Target, an ASCH domain-containing protein from Rhizobiaceae: MTQEIGLAEQFIPLINAGVKTATVRMGRRRYEIGPAELVTRKTRIPIMIEHVSFRQFSELTEQDAKLDGFAHRDELLQTLQTFYPSIELSSPVTIVRFIRV

Starting binder, a nanobody (VHH) of 115 residues: QVQLVESGGALVQPGGSLRLSCAASGFKFDPILARWYRQAPGKEREWVAGMIFFIGIESYEDSVKGRFTISRDDARNTVYLQMNSLKPEDTAVYYCNVISGGNYWGQGTQVTVSS

The predicted pose of the binder on its target:
């Protein structure tokens, strides 16, 4: 069975442009290195998970933001706050790094 | 191919204002992200402001918060940077970057803030 990672449809252009090679999910989520799919309502994109790490929301870095396709840490944080309105500074997040196959 | 052209850079006195434009040409422009960067002589290019279109948020580098405003005009396929209360430290070449099916950069426009 192939792992699935949810993705907002609007982020597909970041994947296609090659600027997004990571995704951040609220919570400590279990993913295994290996085959997976980014899944939207309309599309499935096969990927290979290469690294999984955990941080608190407040610990997200400029590098985390750039890998996620943003220009600055503030863009990443505000985006996460929009998608996860209950997120707090100490909230756990999972960072999944991947390549498209 | 979409082209981005910045304009509006000028010589202005401290405390003045400028509005930079980043115009897309080609086919229909539907940006996902837009950003402004700047590069002062001898420095690395730095992010200044960004807009995430589909969730409607704007973000700004600390030194420009409250002074600069990013905005858009979809009818003109243009992104703007309104710069108020300009300081000599804002002197730089300003570049726009747009993600819209691809990753596009403009050529830059020079802003000089000087007495």
């Amino acid at each position: 069975m192939t792992q699935e990672i949810g993705l907002a449809e609007q982020f597909i252009p970041l994947i296609n442009a090659g600027v997004k090679t990571a995704t951040v999910r609220m919570g400590r989520r279990r993913y295994e290195i290996g085959p997976a799919e980014l899944v939207t309502r309309k599309t499935r994109i096969p990927i290979m998970i290469e690294h999984v790490s955990f941080r608190q929301f407040s610990e997200l870095t400029e590098q985390d933001a750039k890998l996620d396709g943003f220009a600055h840490r503030d863009e990443l944080l505000q985006t996460l706050q929009t998608f996860y309105p209950s997120i707090e500074l100490s909230s756990p997040v999972t960072i999944v790094r991947f390549i498209r196959v | 191919q979409v082209q981005l052209v910045e304009s509006g850079g000028a010589l202005v006195q401290p405390g003045g204002s400028l509005r930079l434009s980043c115009a897309a040409s080609g086919f229909k422009f539907d940006p996902i992200l837009a950003r402004w960067y700047r590069q002062a002589p001898g420095k690395e290019r730095e992010w200044v402001a960004g807009m995430i279109f589909f969730i409607g948020i704007e973000s700004y580098e600390d030194s420009v918060k409250g002074r600069f405003t990013i905005s858009r005009d979809d009818a003109r396929n243009t992104v703007y940077l309104q710069m108020n209360s300009l300081k000599p430290e804002d002197t730089a070449v300003y570049y726009c970057n747009v993600i819209s099916g691809g990753n596009y950069w403009g050529q830059g426009t020079q802003v000089t803030v000087s007495s």

The binding site spanned two helical stretches of the target and their neighboring loops. One stretch supplied Q10, F11, P13, L14, N16 and A17, with V19 in a loop just beyond. The other supplied D74, E75, Q78, T79, T82 and F83, and was preceded by a loop bearing G69, F70, A71 and H72. Residues are numbered sequentially along each chain, without an antibody numbering scheme. All structures here were computed, and every effect on binding is a prediction drawn from them, not a measurement.

In the starting complex, I32 and L33 of the binder's CDR1 lay against target P13 and L14, respectively. Binder R35 hydrogen-bonded to the backbone of target G69 and rested on A71, while framework W47 covered target A71 and H72. CDR2 placed I52 on target F70, F54 on Q10, F11 and F83, I55 on T79 and T82, and I57 on Q78. From CDR3, I99 reached target L14 and N103 reached V19. Each round made replacements in the best binder so far, the incumbent, and was judged against it.

Round 1 combined G50→T/G102→I and gave a poorer predicted binder. G50 in CDR2 had only grazed target E75, and G102 in CDR3 had only grazed target A17. The variant could not be placed on the target with confidence, so its contacts were unknown. Glycine takes up little room and allows backbone angles that β-branched residues disfavor. Either property might have mattered, at either position, and the starting design remained the incumbent.

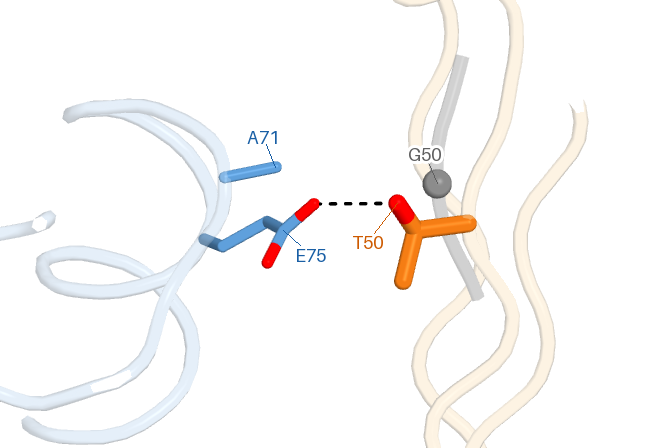
G50→T near target A71 and E75, with the old side chain in gray, the new one in orange and target residues in blue. Each close-up shows one of several predicted models, with close polar atoms joined by dashes; the text goes by what most predictions agree on, which may be fewer bonds.

In round 2, D30→P in CDR1 was predicted to destabilize the complex. D30 had no persistent contact with the target, and the proline variant yielded no reliable binding arrangement, so contacts could not explain the result. Proline restricts the backbone and lacks an amide hydrogen, which may have disturbed the loop leading to binder residues 32 and 33. The aspartate stayed.

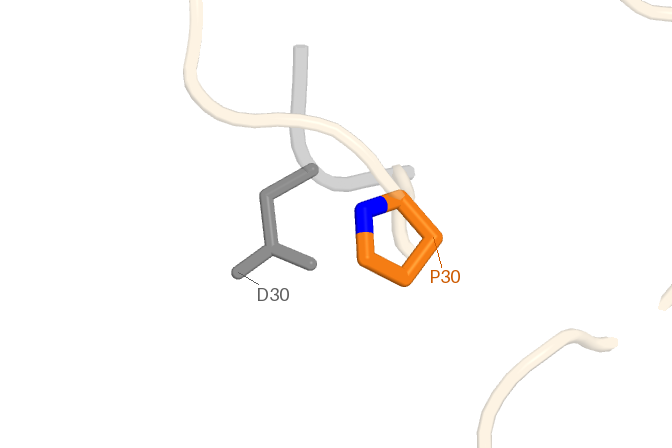
D30→P, with no target residue near enough to be drawn.

Round 3 tested F54→G in CDR2, which was predicted to diminish binding sharply. The phenylalanine ring had packed against target Q10, F11 and F83, bridging the two helical stretches. With glycine there, no dependable model of the complex emerged. Aromatic rings offer one another broad nonpolar surfaces, and removing this one probably deprived the binder of an anchor. The replacement was discarded.

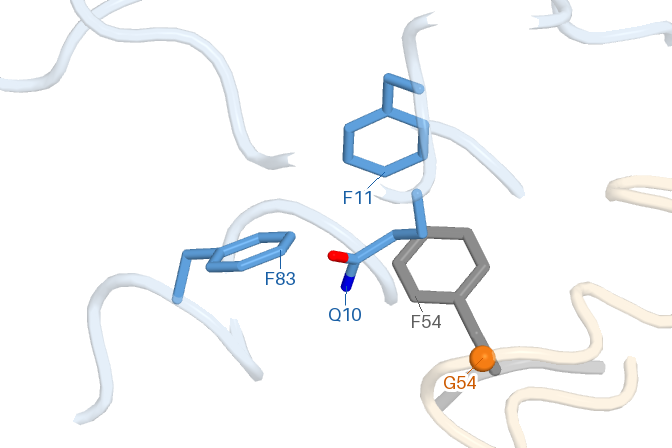
F54→G beside target Q10, F11 and F83.

R35→K, at the end of CDR1, made a much poorer predicted binder in round 4. Arginine had donated a hydrogen bond to the backbone of target G69 while lying against A71, whereas the lysine variant's position on the target was uncertain. Both side chains are positive, so charge alone was evidently insufficient. Arginine reaches farther and ends in a flat guanidinium group with several hydrogen-bond donors, features that plausibly suited this target loop. R35 was retained.

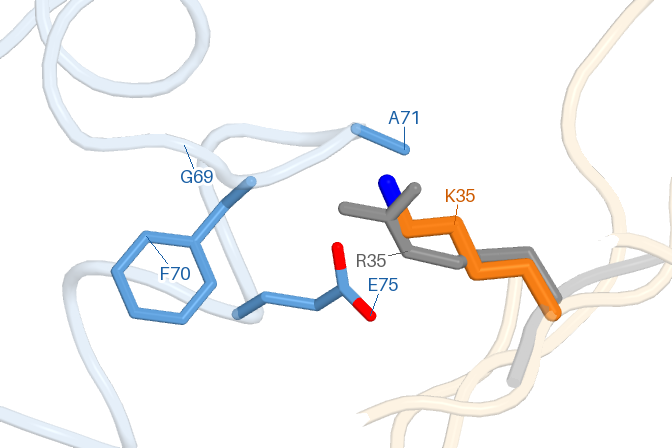
R35→K with target G69, F70, A71 and E75.

Round 5 introduced I32→V in CDR1, and the replacement was predicted to stabilize the complex. Isoleucine had packed against target P13, while valine contacted both P13 and L14. Valine keeps the nonpolar, β-branched character of isoleucine with one carbon fewer. The shorter side chain may have let the loop settle closer to the helix, which would explain how a smaller residue touched more of it. The V32 design became the incumbent.

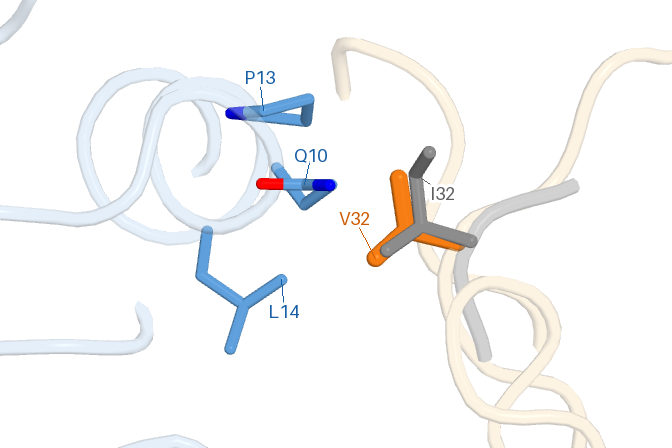
I32→V next to target Q10, P13 and L14.

In round 6, F54→L was predicted to destabilize the complex severely. The ring's contacts with target Q10, F11 and F83 gave way to a model too uncertain to interpret. Leucine is hydrophobic, but it is smaller than phenylalanine and has no flat aromatic face. Together with the glycine result, this suggested that the site needed the size or shape of the ring as well as its nonpolar character. F54 stayed in place.

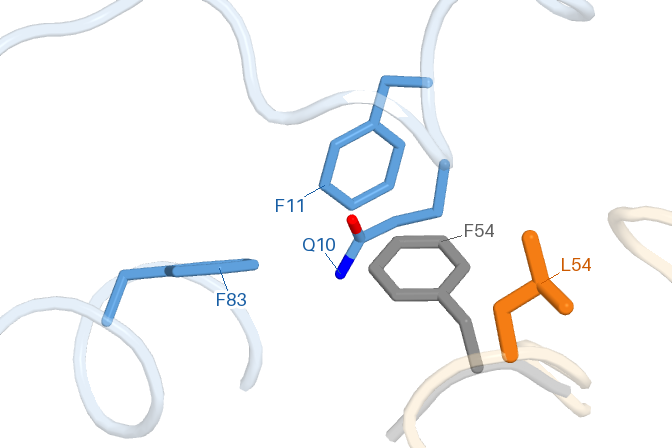
F54→L alongside target Q10, F11 and F83.

Round 7 paired L33→D/I55→L and produced a better predicted binder. In CDR1, L33 had packed against target L14 and F70. Aspartate gave up those contacts and brought a negative charge close to target E75, ordinarily an unfavorable arrangement. In CDR2, I55 had rested on target T79 and T82, while leucine kept T79 and exchanged T82 for F83. Nearby, binder I57 gained packing against target T79, and binder S59 formed a hydrogen bond to Q78.

A closer fit of CDR2 along the helix may have outweighed the repulsion, but neither replacement was tested alone, so neither could be given the credit. Both were carried into the new incumbent.

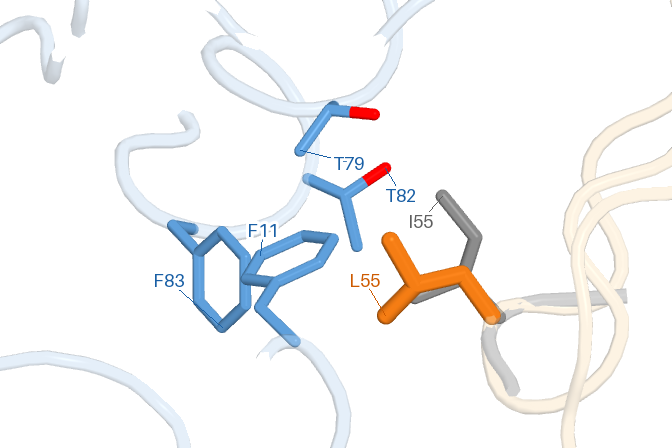
I55→L among target F11, T79, T82 and F83.

E58→T in CDR2 left predicted binding essentially unchanged in round 8. Glutamate had made only marginal contact with target Q78, and the threonine variant hydrogen-bonded to Q78 through its own backbone. Such a bond does not require a particular side chain, and its appearance brought no clear advantage. The incumbent kept E58.

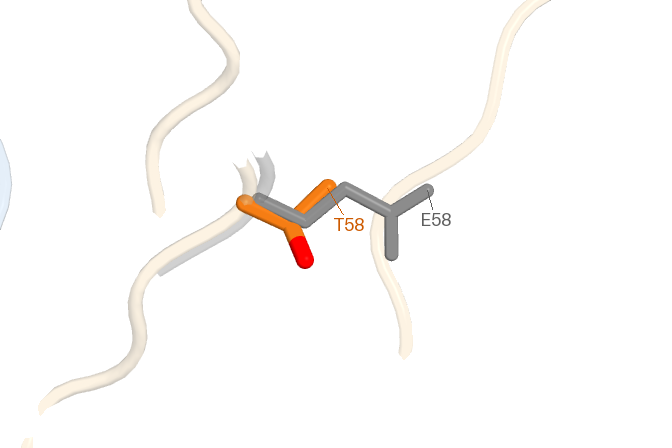
E58→T, with no target residue close enough to appear.

Round 9 made the replacement I52→L in CDR2, which was predicted to diminish binding. Isoleucine had packed against target F70 and E75. Leucine kept F70 but touched F11 in place of E75, and the hydrogen bond from binder S59 to target Q78 disappeared. Because the two side chains are isomers, the difference probably lay in shape: moving the branch outward may have nudged CDR2 out of its fit along the helix. I52 was preserved.

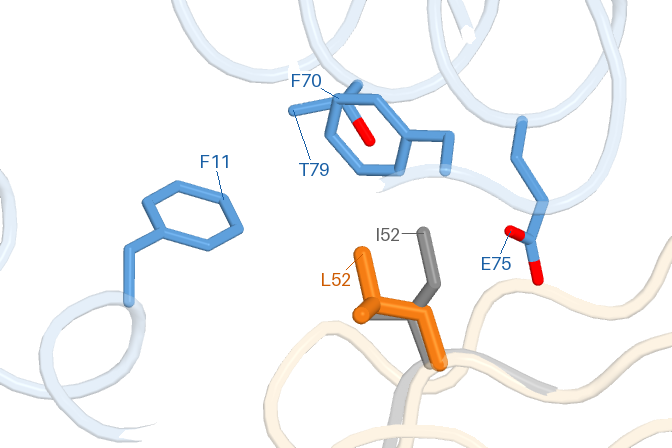
I52→L with target F11, F70, E75 and T79.

In round 10, G101→N in CDR3 was predicted to boost binding. Glycine had merely skimmed target P13, N16 and A17. Asparagine packed against P13 and N16 and formed a hydrogen bond to N16. Its short side chain ends in an amide that can both donate and accept hydrogen bonds, so it apparently filled unused space while giving the target's asparagine a polar partner. This variant took over as the incumbent.

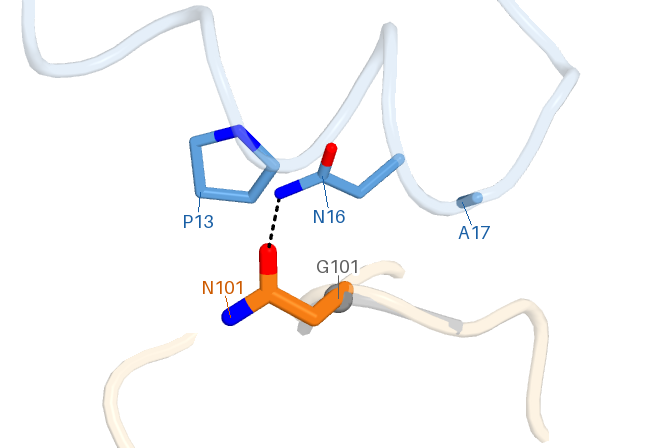
G101→N beside target P13, N16 and A17.

The neighboring replacement G102→L gave a poorer predicted binder in round 11. Leucine, like glycine, made only glancing contact with target A17. Meanwhile, binder N101 lost its packing against P13 and N16, along with its hydrogen bond to N16. The added side chain thus gained no useful surface and seemed to alter the CDR3 conformation that presented N101. Glycine was kept.

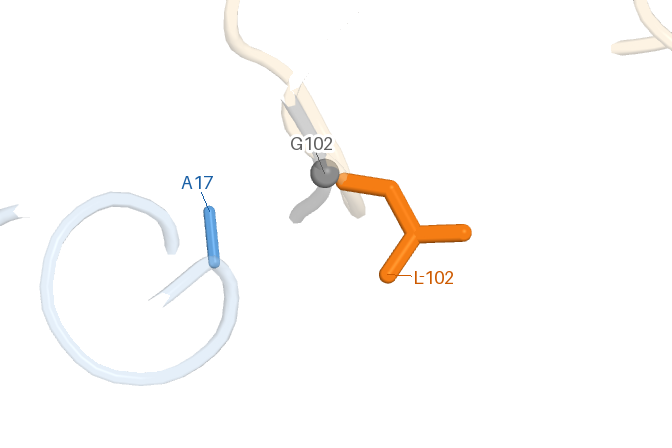
G102→L near target A17.

Round 12 tried F29→D in CDR1, with no appreciable effect on the predicted stability of the complex. Neither residue engaged the target consistently, in keeping with the tolerance of so large a chemical change. Binder V32 did lose a contact with target F11, and binder F54 lost one with F83, but these shifts carried no evident cost. The incumbent stood.

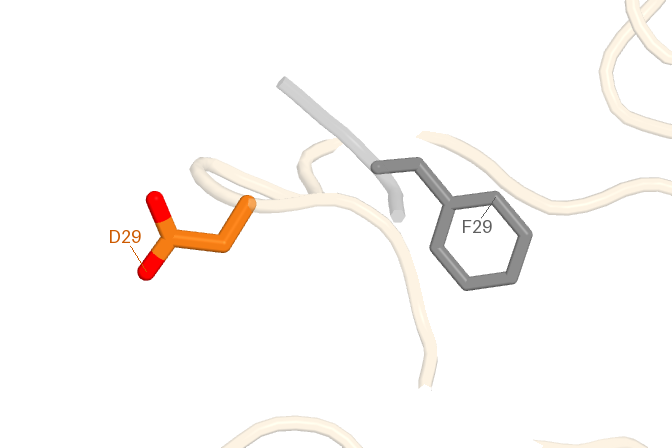
F29→D, with the old binder laid onto the new pose and no target residue near enough to be drawn.

G50→Y in CDR2, the subject of round 13, was predicted to destabilize the complex greatly. Glycine had sat at the edge of contact with target E75, and the tyrosine variant had no trustworthy placement on the target. A large ring probably could not fit where the binder approached so closely. The threonine of round 1 was consistent with a shortage of room, although it had been accompanied by another replacement. G50 remained.

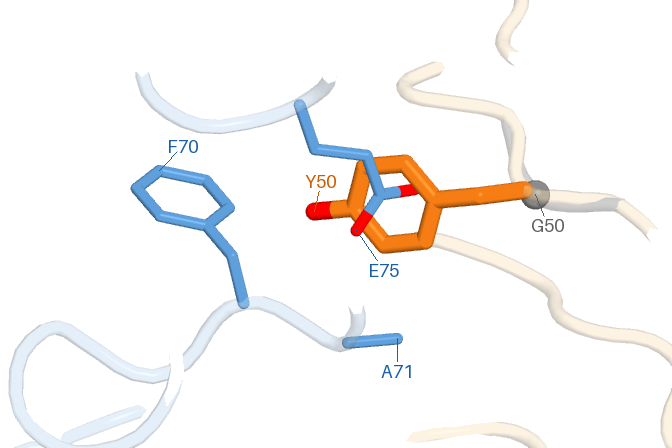
G50→Y, with the variant laid onto the earlier design's pose, beside target F70, A71 and E75.

Round 14 joined F53→L/G102→L, and the pair was predicted to diminish binding. Position 53 in CDR2 had no lasting target contact with either side chain, and L102 again only brushed target A17. Packing was lost between binder V32 and target F11, binder F54 and target F83, and binder N101 and target P13. Since G102→L had been unfavorable by itself, it could have accounted for the decline, leaving the effect of F53→L unresolved. Neither was adopted.

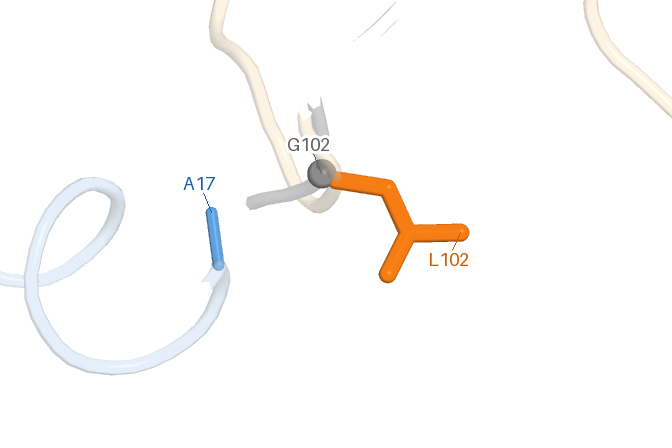
G102→L in round 14, shown with target A17.

In round 15, G102→D made a poorer predicted binder. Aspartate scarcely reached target A17, and binder N101 again lost its packing against P13 and N16 and its hydrogen bond to N16. A charged residue and a hydrophobic one had now caused the same disruption. The likeliest inference was that CDR3 depended on the flexibility or small size of glycine here, and G102 was retained.

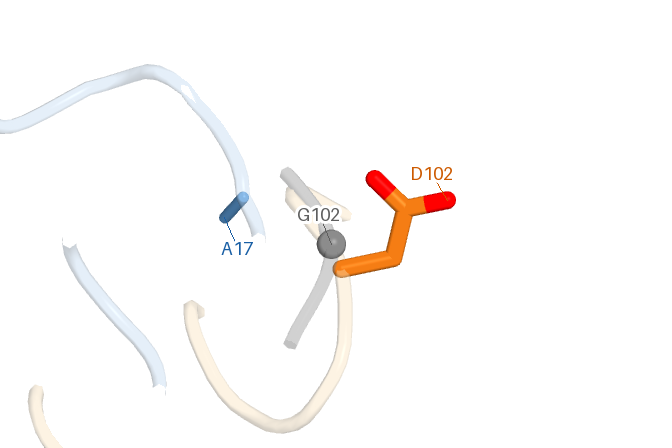
G102→D next to target A17.

Round 16 combined E58→I/G102→L, which was predicted to diminish binding substantially. In this incumbent, binder E58 made a backbone hydrogen bond to target Q78, whereas isoleucine held no steady contact. L102 remained at the fringe of target A17. The binder shifted on the target, separating its V32 from F11 and both its F54 and L55 from F83. The penalty exceeded that of G102→L alone, which implicated E58→I, either directly or through the combination. Threonine had been tolerated at position 58, so a loss of polarity was a more plausible cause than a loss of charge. Both replacements were rejected.

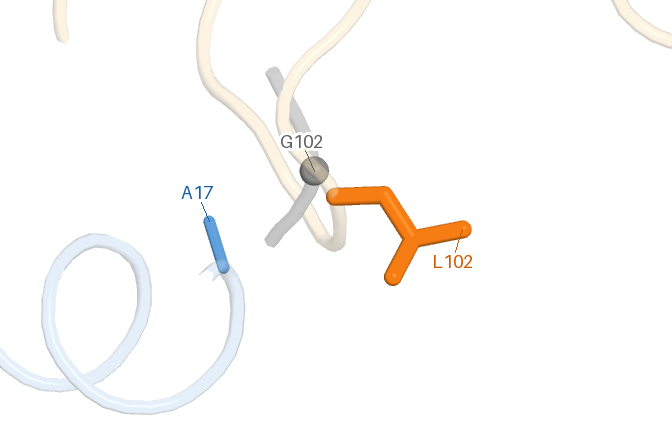
G102→L in round 16, shown with target A17.

The best design overall was the incumbent established in round 10, carrying I32→V/L33→D/I55→L/G101→N. It was a far better predicted binder than the starting nanobody, and its interface was modeled with confidence.

Final sequence: QVQLVESGGALVQPGGSLRLSCAASGFKFDPVDARWYRQAPGKEREWVAGMIFFLGIESYEDSVKGRFTISRDDARNTVYLQMNSLKPEDTAVYYCNVISNGNYWGQGTQVTVSS

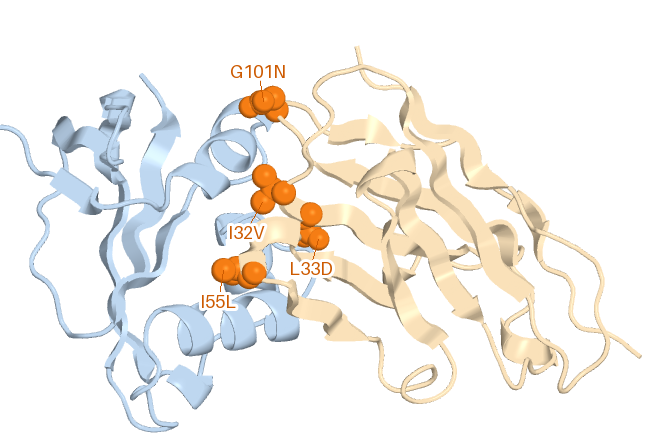
The whole final complex, with the target in pale blue, the binder in pale orange and the side chains that differ from the start as orange spheres.

Against this target, the predictions favored a nonpolar core with well-placed hydrogen bonds around it. The core called for phenylalanine at binder position 54 against target Q10, F11 and F83, a compact valine at 32 against F11, P13 and L14, and isoleucine at 52 against F70 and E75. Leucine at 55, lying on target T79 and F83, was favored in company with D33, although the aspartate's own value beside target E75 remained unknown. Binder W47, I57, I99 and N103 supplied further packing but were never varied.

Among polar positions, the predictions favored arginine at binder 35 for the backbone of target G69 and asparagine at 101 for target N16, while binder S59 and the backbone of residue 58 engaged target Q78. They argued against shrinking the ring at 54, substituting lysine at 35 or leucine at 52, and placing proline at 30. They also disfavored bulk at 50 and every side chain tried at 102, two positions where glycine appeared to help the neighboring residues meet the target.